# Fitting a nanobody to an alanine-rich face of an SDR oxidoreductase

How does a binder grip a surface with so few side chains to hold? The site on this Streptomyces SDR family oxidoreductase, possibly one domain of a larger protein, centres on a helix rich in alanine and glycine and a neighbouring strand. It offers methyl groups, exposed backbone and scattered charges. The binder is a 123-residue nanobody, numbered sequentially along its chain rather than by an antibody scheme.

Target: MTAPPLSGLRAVVTGGASGIGLAVARMLDAHGVAVAVLDRNADAVPGTLTALRADVGDDASVREAVGAAAATLGGIDILVNNAGIGAAGTVEDNPDDQWHDVLDVNVLGVVRTTRAALPPL

Starting nanobody: QVQLVESGGGLVQAGGSLRLSCTASGRTSSITVVAWFRQAPGKERDRVSAIVLSTGSAWYHDSVKGRFTISRDNAKNTVYLQMNSLKPEDTAVYYCAAKDPSLRSWGGELNYWGQGTQVTVSS

This is the structural model for those sequences.
Amino acid sequence: MTAPPLSGLRAVVTGGASGIGLAVARMLDAHGVAVAVLDRNADAVPGTLTALRADVGDDASVREAVGAAAATLGGIDILVNNAGIGAAGTVEDNPDDQWHDVLDVNVLGVVRTTRAALPPL
Amino acid sequence: QVQLVESGGGLVQAGGSLRLSCTASGRTSSITVVAWFRQAPGKERDRVSAIVLSTGSAWYHDSVKGRFTISRDNAKNTVYLQMNSLKPEDTAVYYCAAKDPSLRSWGGELNYWGQGTQVTVSS
């Protein structure tokens, strides 16, 4: 046994072009994990990581990007659902369409990426 | 609906170089990833390298990292595998394959496959 516990695994990180998602992607990479980053801003992804443009609010975009990540890496072992947006302000100040956007990205986005990453049963 | 044709294989001495080409024809705008595989006799087919056509991001198997370089020319619908510092253990039939997201596939499976090109590295 010559490798760290995570070495050789394959990971997808959504929202991995910045912030916490990028930090996770870099940490996985440092441990020998092959990492694909899915982000709306794929151009911001460091050149040492595999980059795929994706919008977790769009099911077709997610299916295409997760499929491309799997095809590039040879499969997926780890999925990090990091993509998300926030709403500033109080409940009284935020309109319903802003709340729908937050739920769509943060909740349904997790469903879309998880569904796209699961193998057929 | 997409055909892939490999070229550039041949016989080379250890330490030498070859450049493989994978040219796509047909509905080429539908493919998103091109990957190179190799299969030695009696062995399973191994993933060697892959490139995301839209971003140019590349992946390499550890056994070829630093020696092989994958690149693309989207205008020519061609992906290249530059193979340097070749070793006898690189001897295999090399296949290119492509992912089409409009077709159903699971895991790391590719939708289109070329016929393969033989690479032989002599000592």
């Amino acid at each position: 046994m010559t490798a760290p516990p995570l070495s050789g695994l394959r990971a997808v990180v959504t929202g991995g072009a910045s912030g916490i998602g990028l930090a996770v992607a870099r940490m996985l990479d440092a441990h020998g994990v092959a990492v694909a980053v899915l982000d709306r801003n794929a151009d911001a992804v460091p050149g040492t990581l595999t980059a795929l443009r994706a919008d977790v609010g769009d099911d077709a975009s997610v299916r295409e990007a997760v499929g491309a990540a799997a095809a590039t890496l040879g499969g997926i072992d780890i999925l990090v659902n990091n993509a998300g947006i926030g709403a500033a302000g109080t409940v009284e100040d935020n309109p319903d369409d802003q709340w729908h956007d937050v739920l769509d990205v943060n909740v349904l986005g997790v469903v879309r990426t998880t569904r796209a990453a699961l193998p057929p049963l | 609906q997409v055909q892939l044709v490999e070229s550039g294989g041949g016989l080379v001495q250890a330490g030498g170089s070859l450049r493989l080409s994978c040219t796509a024809s047909g509905r080429t705008s539908s493919i998103t990833v091109v990957a190179w595989f190799r299969q030695a006799p009696g062995k399973e087919r191994d993933r060697v390298s892959a490139i995301v056509l839209s971003t140019g991001s590349a992946w390499y198997h550890d056994s070829v990292k630093g020696r092989f370089t994958i690149s693309r020319d989207n205008a020519k619908n061609t992906v290249y595998l530059q193979m340097n510092s070749l070793k006898p253990e690189d001897t295999a039939v090399y296949y290119c394959a492509a992912k089409d997201p409009s077709l159903r596939s699971w895991g790391g499976e590719l939708n289109y496959w070329g016929q393969g090109t033989q690479v032989t590295v002599s000592s």

All structures here are modelled, and every outcome comes from comparing predicted interfaces, with nothing measured.

At the start, the nanobody's CDR2 loop runs beside the target strand at T50 to L52. CDR1, CDR3 and framework residue R47 cover the helix from target E64 onward, and CDR3 also reaches target P119 and P120. Each variant is built on and compared with the reference, the best design up to that point.

1. G107A and G108N add side chains to adjacent CDR3 glycines, both of which skim target A70, A71 and G75. The pair is predicted to be severely damaging, and the complex cannot be modelled with confidence. Glycine allows tight approaches and unusual backbone angles, so either replacement might disturb the loop.

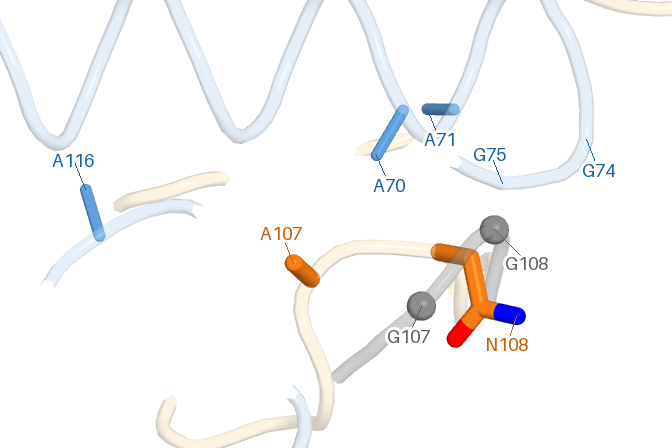
G107A and G108N near target A70, A71, G74, G75 and A116, with old side chains gray, new ones orange and target residues blue. Throughout, dashed lines are the polar contacts of just the one model drawn; the description keeps to bonds found in a majority of the models.

2. V52R, S57Q and G108K bring in long polar side chains. Binder V52 rests on target L52, while S57 lies against target T50 and A51 and hydrogen-bonds to the A51 backbone. Predicted affinity decreases sharply, and no reliable binding arrangement emerges. Crowding along the strand is plausible, though the replacements cannot be judged separately.

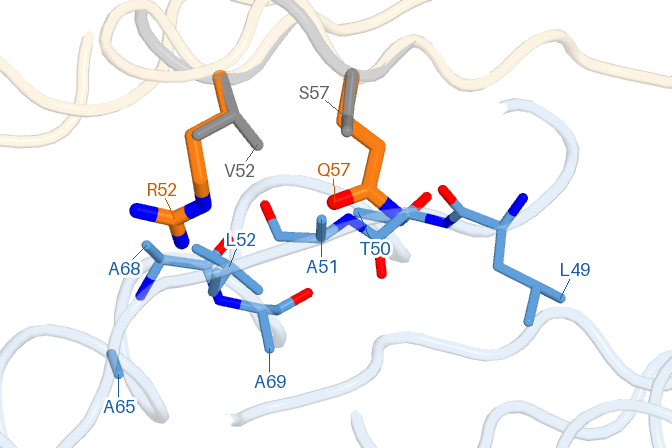
V52R and S57Q, laid onto the earlier design's pose, near target L49 to L52, A65, A68 and A69.

3. G108L alone replaces the glycine that brushes target A70, A71, G74 and G75. The result is a large predicted loss, again without a trustworthy pose. Leucine seems to suit this version of the loop poorly, but there are no dependable contacts to show why.

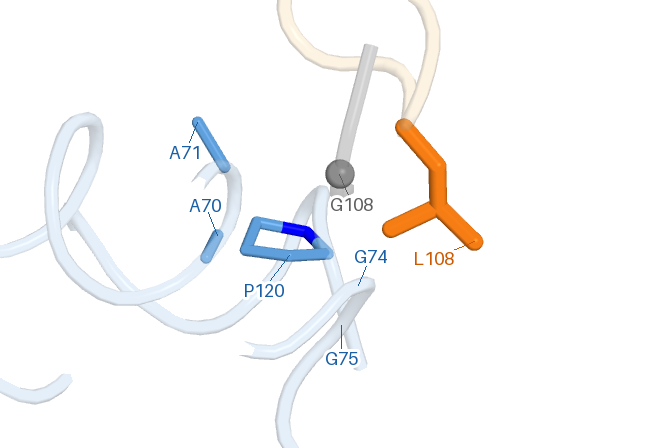
G108L beside target A70, A71, G74, G75 and P120.

4. G107R puts arginine where glycine only grazes the target helix. It is predicted to diminish binding. The arginine hydrogen-bonds to the backbone of target R115, A116 and L118 and leans on A116 and A117, while binder K99 loses target G67. The new bonds may not repay the cost of partly burying a charge and shifting the fit.

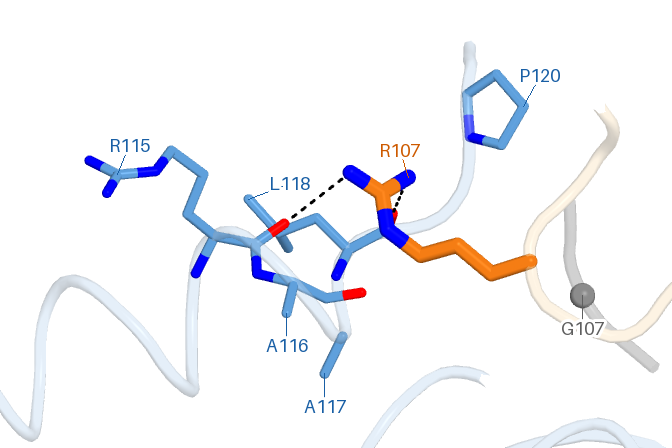
G107R, with the old binder laid onto the new pose, beside target R115 to L118 and P120.

5. A58F accompanies G107R, enlarging a CDR2 alanine that lightly touches target T50. This combination is predicted to be highly damaging, and its placement on the target is uncertain. Since G107R alone costs less, the phenylalanine probably adds a problem of its own, at least in this pairing.

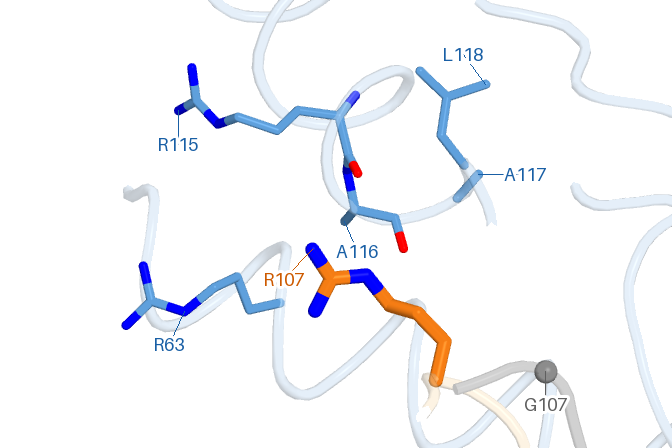
G107R, laid onto the earlier design's pose, near target R63 and R115 to L118.

6. K99F replaces the CDR3 lysine lying across target G67 and A71. Predicted affinity increases, and the variant becomes the reference. Phenylalanine keeps those contacts and adds target A68, although binder T32 lets go of target E64. A flat, uncharged ring likely suits the shallow surface left by glycine and alanine.

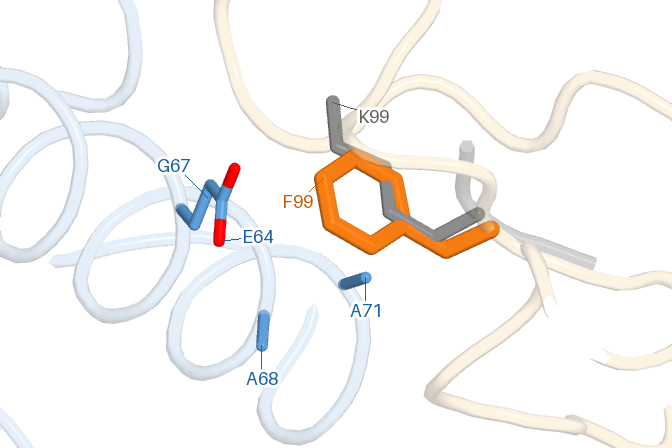
K99F against target E64, G67, A68 and A71.

7. F99K takes away the ring covering target G67, A68 and A71, and G107A alters the glycine near target A70, P119 and P120. Together they give a steep predicted loss. Lysine gives up target A68, and the alanine makes only glancing contact with target A70 and A116. Losing the ring probably explains part of this, and the methyl group may constrain the loop for little return.

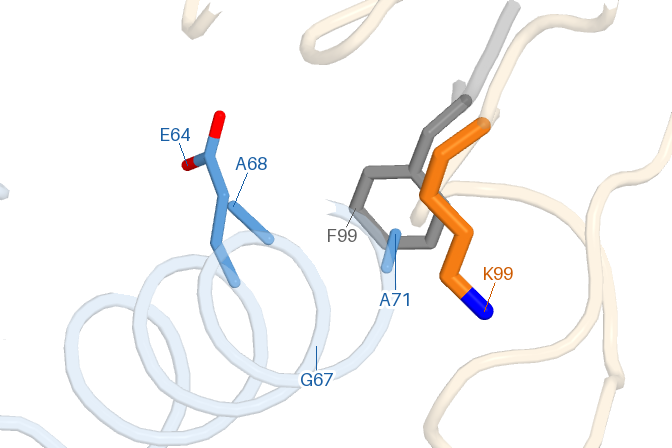
F99K beside target E64, G67, A68 and A71.

8. W59Y changes the CDR2 tryptophan resting on target L73, and G108W replaces the glycine skimming target G67, A70 and A71. The pair is predicted to be tolerated, with no clear gain, so the reference stays. Tyrosine contacts target A34 instead, and the new tryptophan spreads over target A70, A71, G74, G75 and P120. Position 108 can therefore hold a large ring in this setting, though opposing effects may be cancelling.

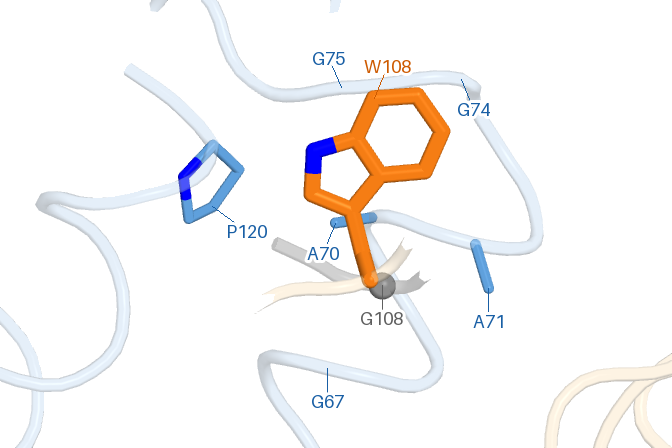
G108W over target G67, A70, A71, G74, G75 and P120.

9. V34I enlarges a CDR1 residue that has no lasting contact with the target. Predicted affinity is essentially unchanged, and the replacement is not kept. Isoleucine also stays out of the interface, which probably explains the indifference.

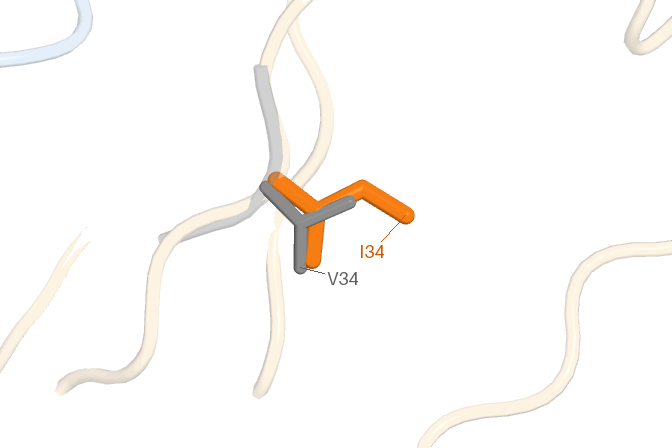
V34I, with no target residue close enough to be drawn.

10. F99L swaps the ring on target G67, A68 and A71 for a branched aliphatic group. This is predicted to be damaging. Leucine retains the alanines but misses target G67, and binder V33 slips off target T72. Hydrophobicity alone seems insufficient, as lysine and leucine each cover only part of the patch that phenylalanine spans.

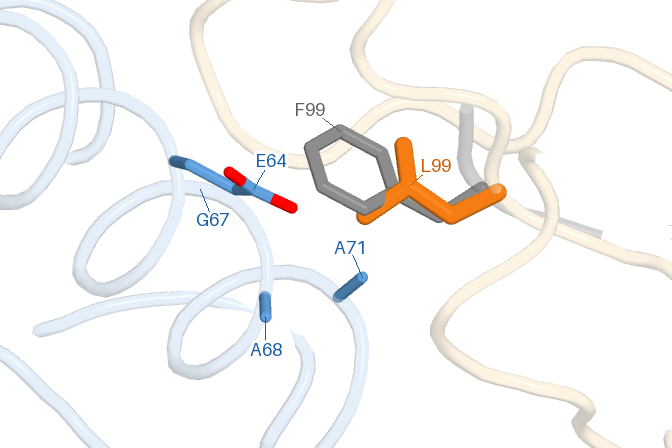
F99L against target E64, G67, A68 and A71.

11. T55I replaces a threonine hydrogen-bonded to the backbone of target A51, while R104E reverses a CDR3 charge that makes no persistent target contact. The pair is predicted to boost binding and becomes the reference. Isoleucine rests on target A51, binder A58 gains a backbone hydrogen bond to target T50, and W59 reaches target T72, although V33 loses T72 and S57 loses T50. E104 remains out of contact. Either a resettled CDR2 or the altered charge could be responsible.

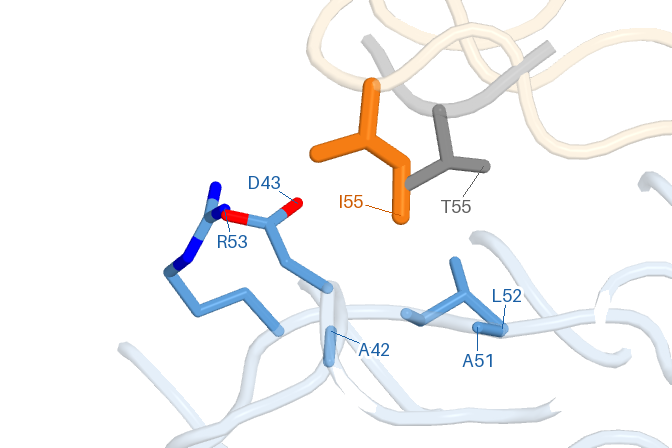
T55I near target A42, D43, A51, L52 and R53.

12. I55T restores threonine beside target A51, and W106R replaces the CDR3 tryptophan now touching target R63 and P119. The prediction is about level, and the reference stands. Threonine regains its hydrogen bond as binder A58 loses its own, and the arginine finds no stable partner. The tryptophan's contacts may be worth little, unless the threonine is compensating.

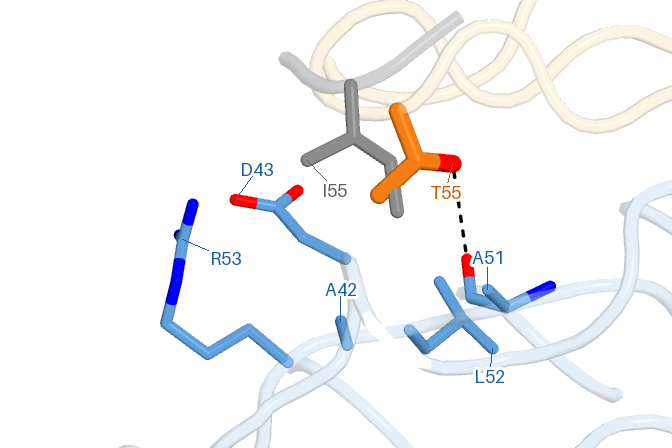
I55T near target A42, D43, A51, L52 and R53.

13. V33N makes a polar residue of the CDR1 valine sitting on target A68 and A71. Predicted affinity decreases greatly, with no dependable pose. Asparagine is similar in size, so the likely difficulty is burying an amide against methyl groups that cannot hydrogen-bond to it.

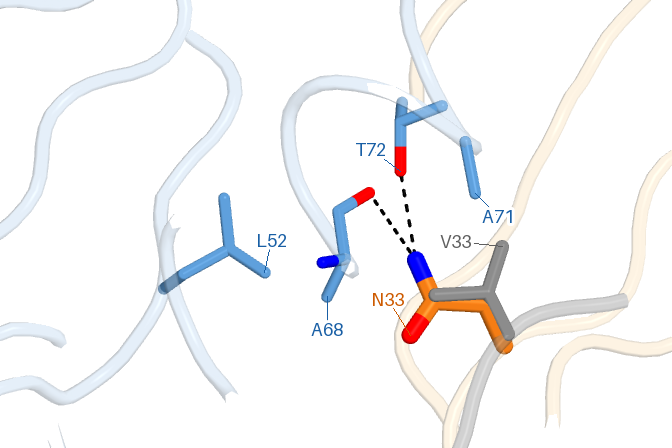
V33N near target L52, A68, A71 and T72.

14. I55T, at the target A51 contact, is paired with L110K, which replaces a CDR3 leucine just grazing target A71. A large predicted loss follows. CDR2 shifts much as in variant 12, and the lysine makes no sustained target contact. That comparison casts suspicion on L110K. The leucine may support the loop's shape, although the contacts do not establish this.

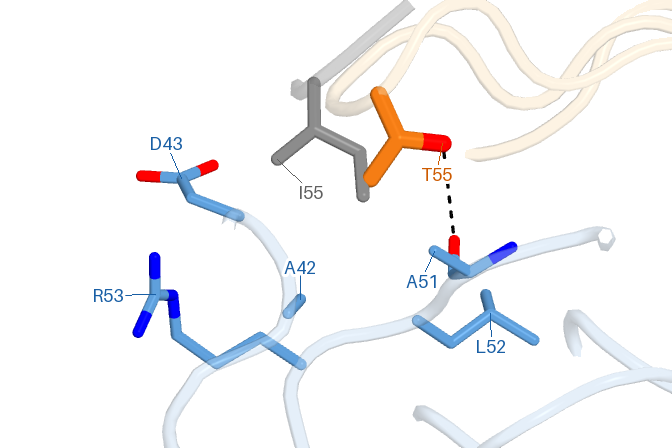
I55T shown with target A42, D43, A51, L52 and R53.

15. I55T, F99K and W106F change the binder residues on target A51, on the G67, A68 and A71 patch, and on R63 and P119, respectively. The set is predicted to diminish binding. Threonine hydrogen-bonds to target A51, lysine misses target A68, and F106 has no regular contact. Losing the ring at 99 is the likeliest cause, given variant 6.

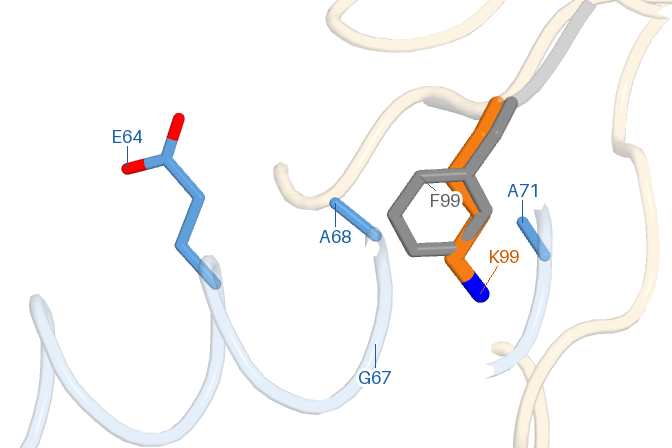
F99K shown with target E64, G67, A68 and A71.

16. S57G removes the serine side chain from a position that touches target A51 and hydrogen-bonds to its backbone. The outcome is a predicted loss. Glycine only brushes target T50, and binder W59 loses target T72 as V33 regains it. Serine probably helps hold CDR2 against the strand, while glycine may also loosen the loop.

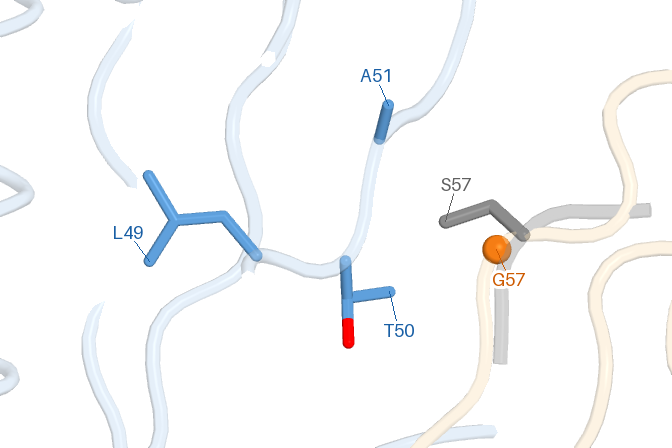
S57G beside target L49, T50 and A51.

17. S54D, I55T and G107I alter a serine at the fringe of target R53, the isoleucine on target A51, and the glycine near target A70, P119 and P120. The combination is predicted to be advantageous and becomes the reference. Aspartate forms a salt bridge with target R53, threonine hydrogen-bonds to the A51 backbone, and I107 nestles against target A70 and A117. Charge pairing and nonpolar packing could both contribute. Isoleucine may reach farther than alanine without arginine's charge, but no replacement is isolated here.

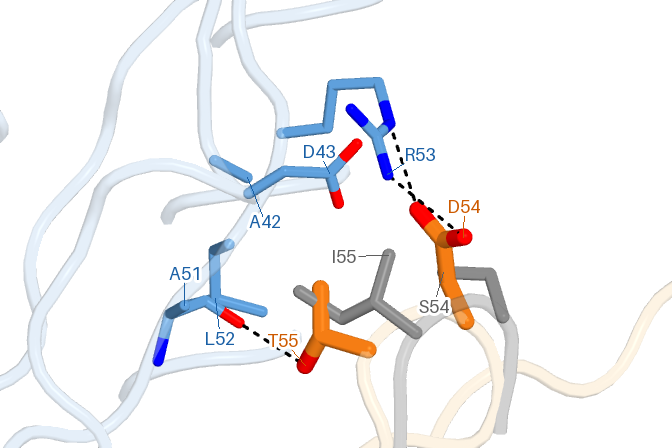
S54D and I55T near target A42, D43, A51, L52 and R53.

18. T55I removes the hydroxyl at target A51, and W106P replaces the tryptophan now resting on target P120. The pair is predicted to be tolerated without improving on the reference. Isoleucine keeps a nonpolar contact with target A51, binder A58 recovers its backbone bond to target T50, and proline has no lasting target contact. CDR2 appears to have alternative ways of meeting the strand.

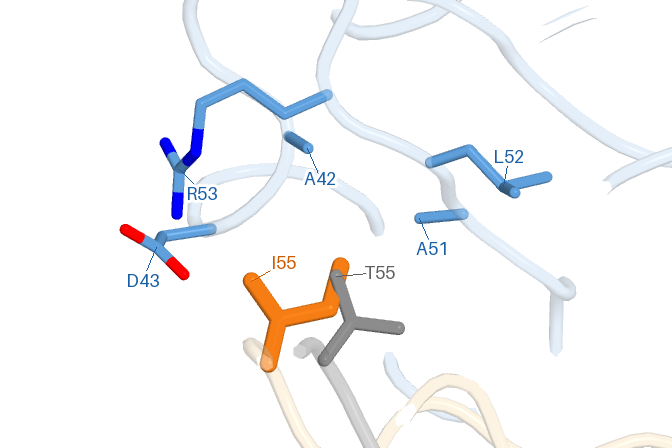
T55I beside target A42, D43, A51, L52 and R53.

The best design overall is variant 17, which carries S54D, K99F, R104E and G107I. It shows a large predicted gain over the start, and its interface is modelled with confidence.

Final nanobody: QVQLVESGGGLVQAGGSLRLSCTASGRTSSITVVAWFRQAPGKERDRVSAIVLDTGSAWYHDSVKGRFTISRDNAKNTVYLQMNSLKPEDTAVYYCAAFDPSLESWIGELNYWGQGTQVTVSS

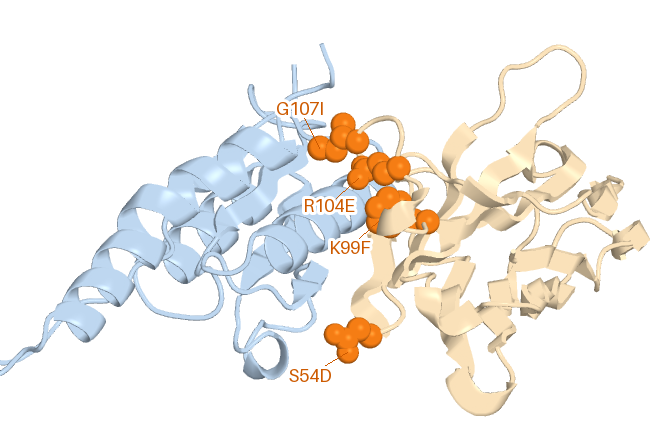
The final complex, with the target pale blue, the binder pale orange and the side chains that differ from the start as orange spheres.

On the target helix, the predictions favor close nonpolar cover: an aromatic ring at binder position 99 over target G67, A68 and A71, and valine at 33 against target A68, A71 and T72. Isoleucine at 107, between target A70 and A117, fits that pattern, although its support comes from a combined variant. Binder R47 also hydrogen-bonds to the target A71 backbone, but its importance is untested.

Along the strand, the predictions favor serine at binder position 57 for the target A51 backbone, with V52 on target L52 and, less certainly, aspartate at 54 facing target R53. Position 55 accepts threonine or isoleucine, and 106 appears permissive. They disfavor asparagine at 33, glycine at 57, lysine or leucine at 99, and arginine at 107. Positions 108 and 110 call for caution, since even residues with faint target contact may help shape the loop that carries the interface.